Client: Which surface does this 77-residue minibinder cover? Its target is a DUF4249 family protein from unclassified Flavobacteriaceae.

Target: MKKNIFLISILFITIIFFNHCEKDDICLDGTPGTPRLIIRFFDADSIQKLKPTGALLVNKVNDSINLFVRKNIFGTDSISIPLDSNNDYTELKFYNNWGFENQNIDTLSFHYNRYDIYLNRACGFKGQFILKKDALPGYKTKGSWVKSYEIIKDSILDEKSMHLAIYH

Starting binder: SEEEKAKLMRDMMRMMALFMEYLQNKQQAAERGEPPQPYPYPGETPEQIRRANARDDRDAERAMPQLREMMEEYLRQ

Predicted starting complex, target first:
Amino acid sequence: MKKNIFLISILFITIIFFNHCEKDDICLDGTPGTPRLIIRFFDADSIQKLKPTGALLVNKVNDSINLFVRKNIFGTDSISIPLDSNNDYTELKFYNNWGFENQNIDTLSFHYNRYDIYLNRACGFKGQFILKKDALPGYKTKGSWVKSYEIIKDSILDEKSMHLAIYH
Amino acid sequence: SEEEKAKLMRDMMRMMALFMEYLQNKQQAAERGEPPQPYPYPGETPEQIRRANARDDRDAERAMPQLREMMEEYLRQ
């Protein structure tokens, strides 16, 4: 009987140890992931006034319109887009007034420096980005509805406030 | 003009189709007992989804009077 109590105690202690180790192997809910680029849309003729887009589709340059990154059915004054963690740029087509007679397409290439930050074994790495000074090179040569842009916060470390203003 | 009236009709039908898609998405989510699913980029968190849904609802509320005005203009022509 004393031998059985000893074995039970060892088993109990072993279970406690495994429970502690399992905590390090789990990516907890609410752990911040790689932040999205937050873009807000403003009136080019009144730069402090938000101006929603029309119905907006965002997809990769070579993908069909059925394979999109973002779709805002009614137009919007704010979007979040993921940046490519494997390149120093992300190029996307922005369809303003998508599916309407006045549809207008701009191809935008977002340029940044990227950094990976190790979180832990279960969560892996978190991406962070810093927009380059020329964050949207060539935007005027490829598009027609985006008039200008402004970097509000070049450090893309979270999604708490906008990083980029687009004027249209 | 007849061309302007025809364009207005096409835009109205497009807008109505978008409202139907919005309502169908909400109905399907309710049948699953889940929040509506905007088209998320892979890896979106529940918080990101909730924020996207709140924006969609606000944008729909803004769009409803625009559709009404288009319908009234069409009937005036």
């Amino acid at each position: 009987m004393k031998k059985n109590i000893f074995l039970i105690s060892i088993l109990f202690i072993t279970i406690i140890f495994f429970n502690h180790c399992e905590k390090d192997d789990i990516c907890l809910d609410g752990t911040p992931g790689t932040p999205r680029l937050i873009i807000r849309f403003f009136d080019a003729d009144s730069i402090q006034k938000l101006k929603p887009t029309g119905a907006l589709l965002v997809n990769k340059v070579n993908d069909s319109i059925n394979l999109f990154v973002r779709k805002n059915i009614f137009g919007t004054d704010s979007i979040s887009i993921p940046l490519d963690s494997n390149n120093d740029y992300t190029e996307l087509k922005f369809y303003n007034n998508w599916g309407f007679e006045n549809q207008n397409i701009d191809t935008l290439s977002f340029h940044y420096n990227r950094y990976d930050i190790y979180l832990n074994r279960a969560c892996g790495f978190k991406g962070q980005f810093i927009l380059k000074k020329d964050a949207l090179p060539g935007y005027k040569t490829k598009g027609s509805w985006v008039k200008s842009y402004e970097i509000i916060k070049d450090s893309i470390l979270d999604e708490k406030s906008m990083h980029l203003a687009i004027y249209h | 003009s007849e061309e302007e009236k025809a364009k207005l009709m096409r835009d109205m039908m497009r807008m109505m189709a978008l409202f139907m898609e919005y309502l169908q998405n909400k109905q399907q989510a309710a049948e699953r007992g889940e929040p509506p699913q905007p088209y998320p980029y892979p890896g979106e968190t529940p918080e990101q989804i909730r924020r996207a849904n709140a924006r969609d609802d606000r944008d729909a509320e803004r769009a409803m009077p625009q559709l009404r005005e288009m319908m009234e203009e069409y009937l005036r022509q």

Consultant: Two helices and their connecting loop cover the target's strands and loops from Phe68 to Ser78, including hydrophobic Ile73 and Phe74, plus the loop from Trp98 to Glu101. All structures and effects on binding here are a prediction model's presumably sensible guesses, not measurements.

Client: What happens with K7E+D59E?

Consultant: Binder Lys7, in the first helix, grazes target Glu101, while Asp59, in the second, rests against target Gly75 and Thr76 and hydrogen-bonds to the latter. The pair is predicted to weaken binding greatly, and no reliable pose emerges. Glu7 might repel target Glu101, or Glu59 might be too long for its site.

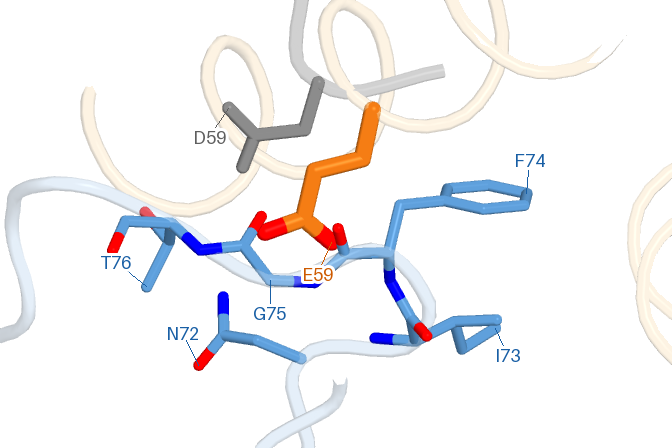
D59E, overlaid on the earlier pose, with the old side chain gray, the new one orange and target Asn72 to Thr76 blue. Throughout, dashed lines are the polar contacts of just the one model drawn; the text counts only contacts that most of the models share.

Client: And R14V+D59F?

Consultant: Alongside Asp59, this replaces binder Arg14, which lies along target Trp98, Gly99 and Phe100 and hydrogen-bonds to the Trp98 backbone. Predicted affinity decreases sharply, with no dependable placement. Neither new side chain can supply the old hydrogen bonds, so either edit could be responsible.

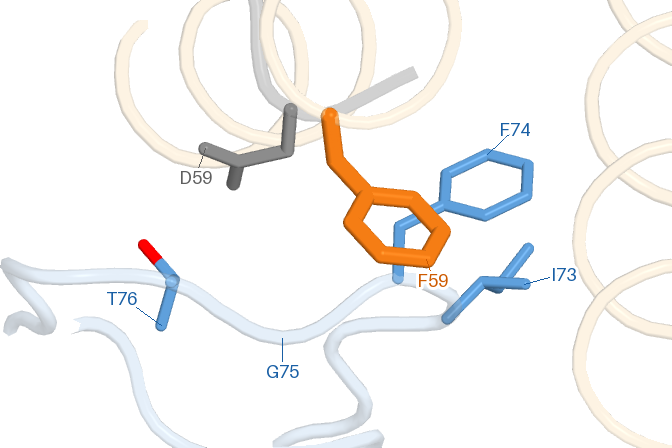
D59F, overlaid on the earlier pose, beside target Ile73 to Thr76.

Client: How about E21D+P42Q?

Consultant: Binder Glu21, in the first helix, forms a salt bridge with target Lys71 and touches Ile73; the binder's loop residue Pro42 brushes target Arg36. This candidate is far inferior by the score, and its pose is uncertain. Aspartate may lack the reach, or losing proline may loosen the loop.

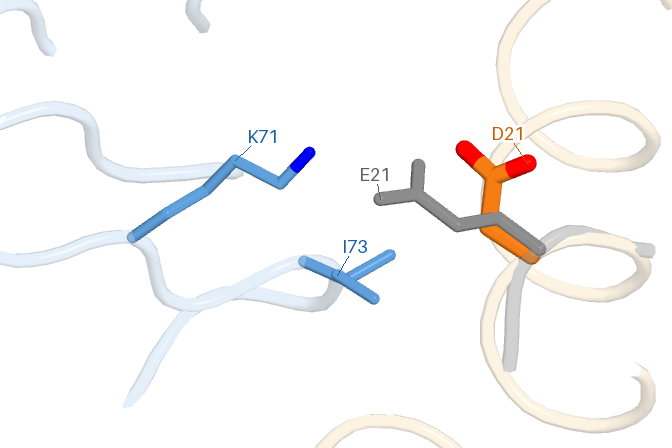
E21D, overlaid on the earlier pose, near target Lys71 and Ile73.

Client: What does N25H+D59N do?

Consultant: Binder Asn25, in the first helix, has no lasting contact, and Asp59 bonds to target Thr76. Predicted affinity is essentially unchanged, so the start remains the running best. Asn59 hydrogen-bonds to the target's Gly75 backbone. Elsewhere, binder Asp11 gains a bond to the target's Glu101 backbone, while binder Arg51 loses its salt bridge to target Glu159, so gains and losses may cancel.

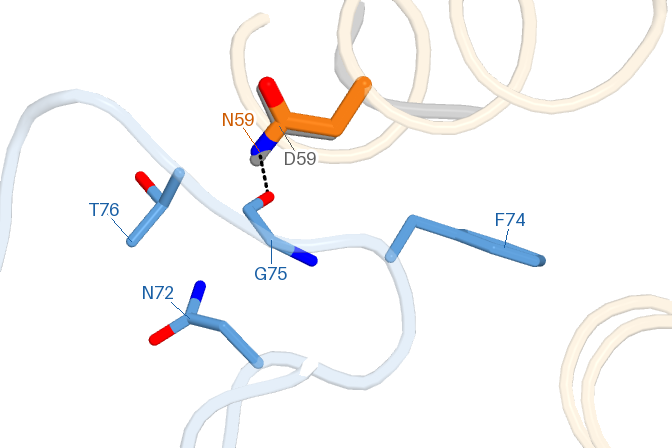
D59N beside target Asn72, Phe74, Gly75 and Thr76.

Client: What about P40G+D56E?

Consultant: Pro40, in the binder's loop, makes no consistent contact, and Asp56, in its second helix, skims target Asn72 and Phe74. The combination is predicted to strengthen binding and becomes the running best. Gly40 lightly meets target Phe68, Val69 and Arg70, while Glu56 grazes Ile73 and Phe74. Glycine may let the loop settle closer, although neither edit is isolated.

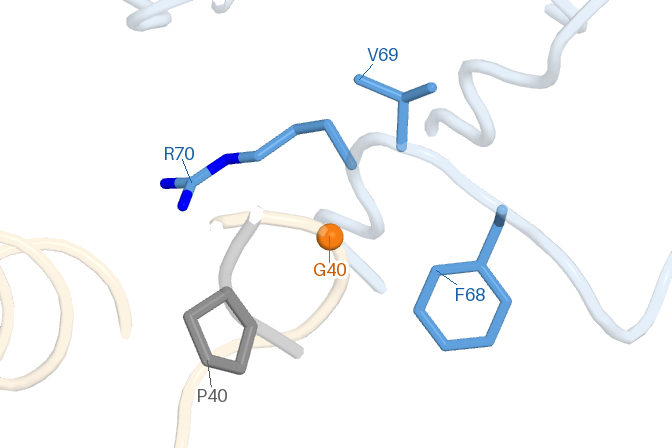
P40G near target Phe68, Val69 and Arg70, with the old binder overlaid on the new pose.

Client: From there, what does G40M+E44I give?

Consultant: Both binder loop residues touch only lightly, Gly40 at target Phe68 to Arg70 and Glu44 at target Arg36. These edits are expected to reduce affinity substantially. The pose moves: Met40 brushes target Leu67 and Phe68, Ile44 has no regular partner, and binder Tyr41 bonds to target Arg36. Lost flexibility or lost negative charge near the target's arginines could be the cause.

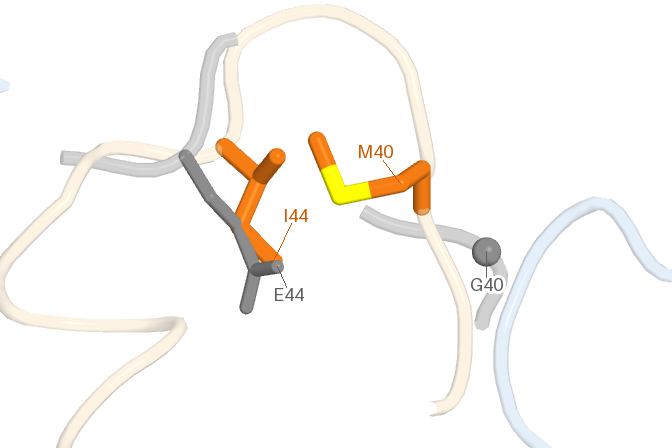
G40M+E44I, with the old binder overlaid on the new pose and no target residue near enough to draw.

Client: And D59N alone?

Consultant: In the running best, binder Asp59 touches and hydrogen-bonds to target Thr76. Predicted affinity increases, and the edit is kept. Asn59 sits against target Gly75 and bonds to its backbone. Unlike aspartate, the similarly sized amide can donate a hydrogen bond, which probably suits this loop. Its earlier neutral showing may reflect the accompanying N25H or the different background.

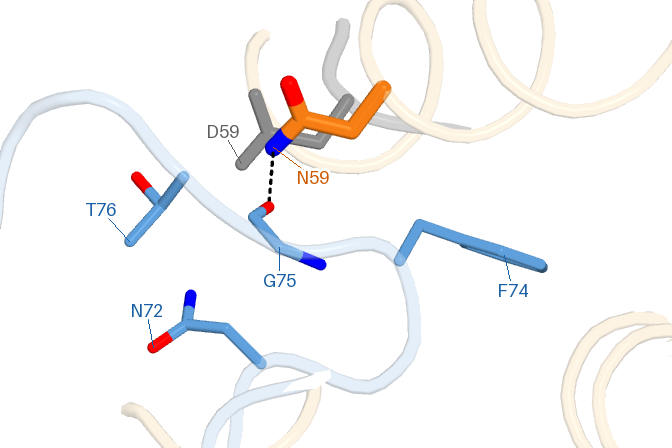
D59N with target Asn72 and Phe74 to Thr76.

Client: How does Y39G+E44G fare?

Consultant: In the binder's loop, Tyr39 leans on target Lys71 and Ile73, and Glu44 now forms a salt bridge with target Arg36. The candidate is about level by the score and is not adopted. Gly39 just reaches target Arg70 and Lys71, and Gly44 holds no contact. A new hydrogen bond from the binder's Gly40 backbone to target Arg70 may compensate.

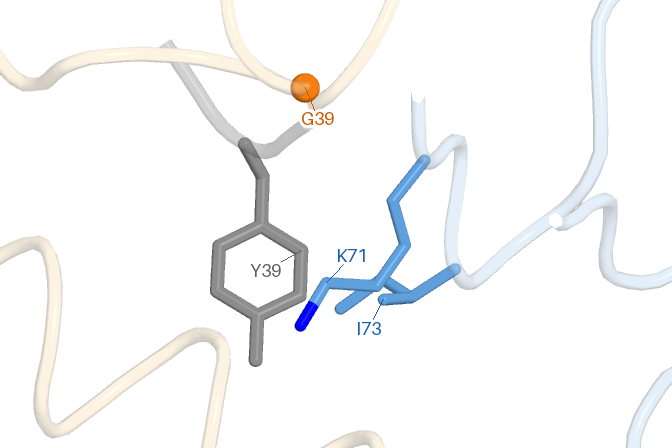
Y39G beside target Lys71 and Ile73.

Client: What of E2P+L75R?

Consultant: Glu2 and Leu75 lie near opposite ends of the binder's chain, neither in sustained contact with the target. Together the edits are predicted to boost binding, and both carry forward. The new residues also stay off the interface, though the binder's Gly40 backbone gains the bond to target Arg70. The contacts do not explain how these edits act.

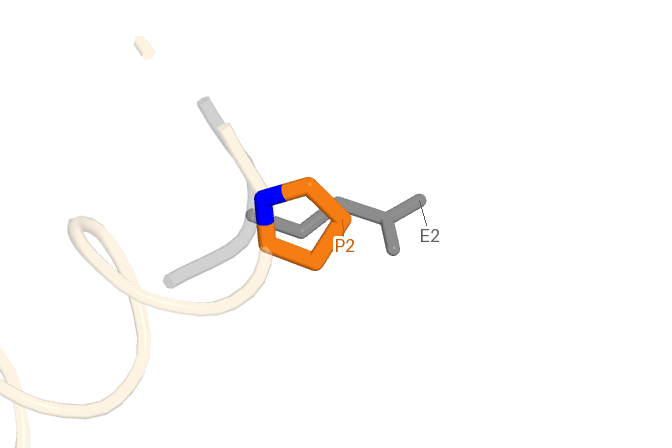
E2P, with no target residue near enough to draw.

Client: What does Y39G+E44G do on this background?

Consultant: Binder Tyr39 still rests on target Lys71 and Ile73, and Glu44 still pairs with target Arg36. This time predicted affinity decreases steeply, and no trustworthy pose appears. Perhaps the Gly40 bond, already present, can no longer offset the losses. An edit tolerated in one design need not be tolerated in a close relative.

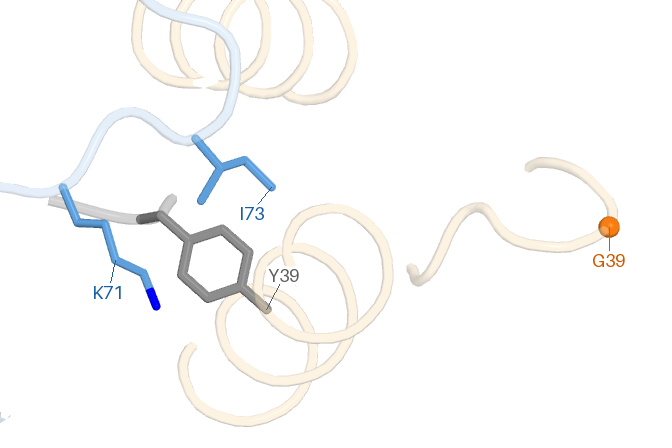
Y39G, overlaid on the earlier pose, near target Lys71 and Ile73.

Client: And Q28E+Y39G?

Consultant: Binder Gln28, in the first helix, has no regular partner, while Tyr39 covers target Lys71 and Ile73. The pair is predicted to diminish binding. Glu28 stays clear, Gly39 only grazes target Phe68, and hydrogen bonds disappear from binder Gly40 to target Arg70 and from binder Arg62 to the target's Phe74 backbone. The tyrosine may help position the loop in this background, though Q28E could contribute.

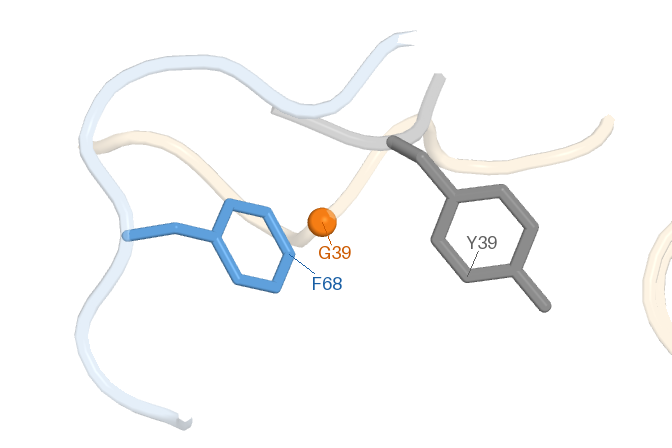
Y39G near target Phe68, with the old binder overlaid on the new pose.

Client: What comes of F19I+A60F?

Consultant: Binder Phe19 and Ala60, one from each helix, both press against target Phe74. This candidate is inferior by the score. Both replacements still meet that ring, but binder Arg62 loses its bond to the Phe74 backbone, and binder Arg55 its salt bridge to target Asp77. Moving bulk between the helices plausibly disturbs the fit.

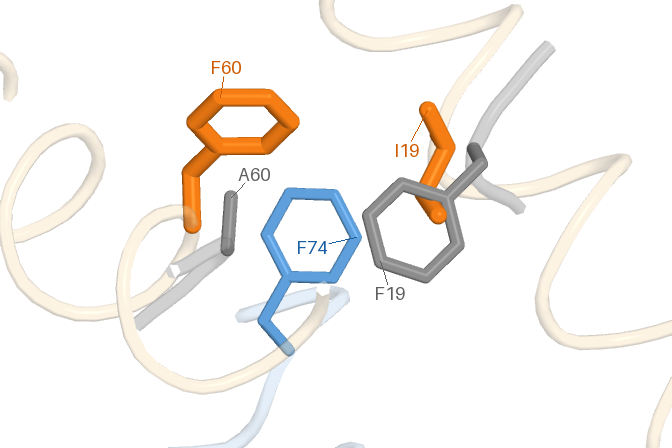
F19I+A60F around target Phe74.

Client: How about Q37I+P42E?

Consultant: In the binder's loop, Gln37 has no persistent contact and Pro42 skims target Arg36. The edits are expected to enhance affinity and join the running best. Neither new residue holds on to the target, yet binder Met15 now meets target Phe74, Tyr41 hydrogen-bonds to target Arg70, and Arg51 pairs with target Glu159. Salt bridges to target Lys71 and Asp77 are lost. The benefit seems indirect, perhaps through a reshaped loop.

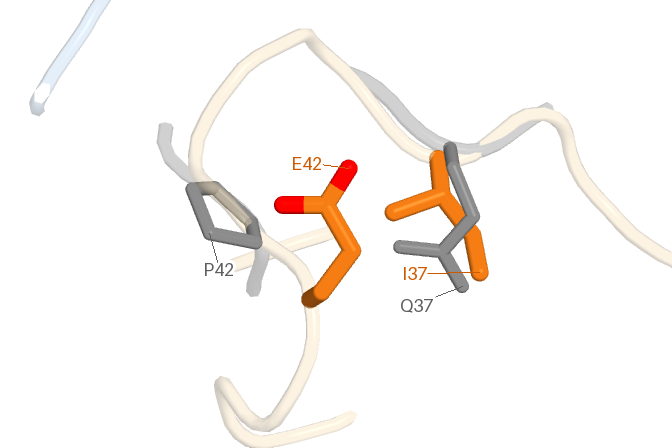
Q37I+P42E, with the old binder overlaid on the new pose and no target residue near enough to draw.

Client: What happens with K7R+Y41L?

Consultant: Binder Lys7 lies against target Glu101, and Tyr41 both touches and hydrogen-bonds to target Arg70. The change is predicted to weaken binding. Arg7 keeps its contact, but Leu41 merely brushes target Arg36, Arg70 and Ser80. Salt bridges to target Arg70 and Glu159 vanish, although the one to Lys71 returns. Losing tyrosine's ring and hydroxyl is a plausible cause, but is not separated from K7R.

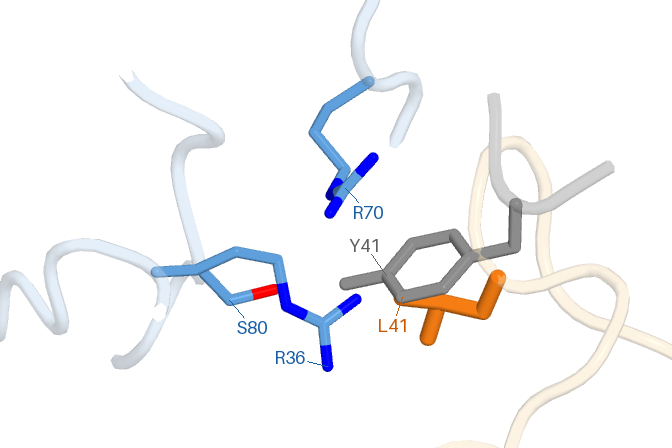
Y41L among target Arg36, Arg70 and Ser80.

Client: And L18M+Y41W?

Consultant: Binder Leu18, in the first helix, spans target Ile73 and Phe100, while Tyr41 bonds to target Arg70. Predicted affinity decreases. Met18 additionally reaches target Phe74, and Trp41 lies against target Arg70 and Ser80 without the hydrogen bond. Binder Met15 leaves target Phe74, and Asp11 loses its bond to target Glu101. Both replacements for Tyr41 lack its hydroxyl, suggesting that it matters, though neither comes alone.

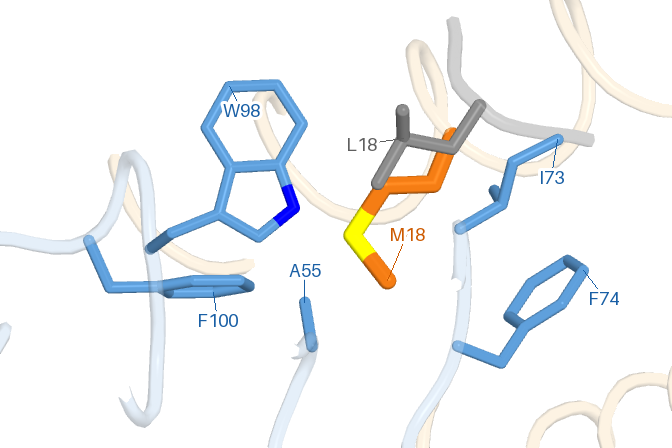
L18M among target Ile73, Phe74, Trp98 and Phe100.

Client: Which design is best overall?

Consultant: The one carrying E2P+Q37I+P40G+P42E+D56E+D59N+L75R. It is far superior to the start by the score, and its interface is confidently predicted.

Final binder: SPEEKAKLMRDMMRMMALFMEYLQNKQQAAERGEPPIPYGYEGETPEQIRRANAREDRNAERAMPQLREMMEEYRRQ

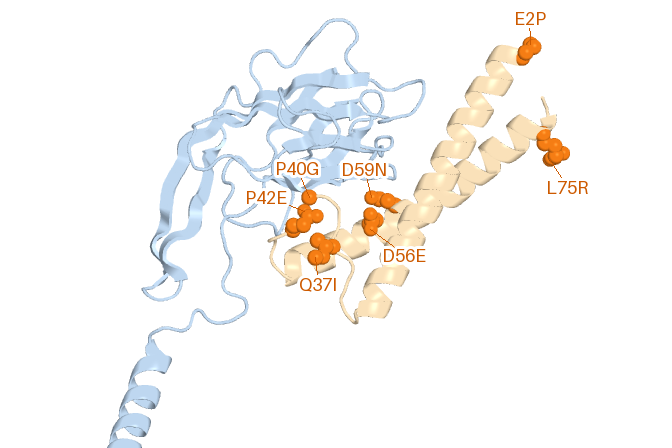
The whole final complex, with the target pale blue, the binder pale orange and side chains that differ from the start as orange spheres.

Client: So what does this target want from a binder?

Consultant: The predictions favor a hydrophobic cradle for target Phe74, built from binder Met15, Phe19, Tyr22 and the small Ala60 and Ala63, with Leu18 across target Ile73 and Phe100. Around it they favor polar side chains that bond to the target's backbone: binder Arg14 to Trp98 and Gly99, and binder Asn59 and Arg62 to Gly75. Of these, only Asn59 is supported by a single edit.

In the binder's loop, they favor glycine at 40, tyrosine at 41 and glutamate at 44, all engaging target Arg70, with Tyr39 over target Lys71 and Ile73. Binder Gln48 and Arg51 add polar contacts to target Glu159.

Judging from paired edits, the predictions argue against larger residues at binder positions 40, 59 and 60, shorter ones at 14 and 21, and removing the loop's tyrosines or its negative charge at 44.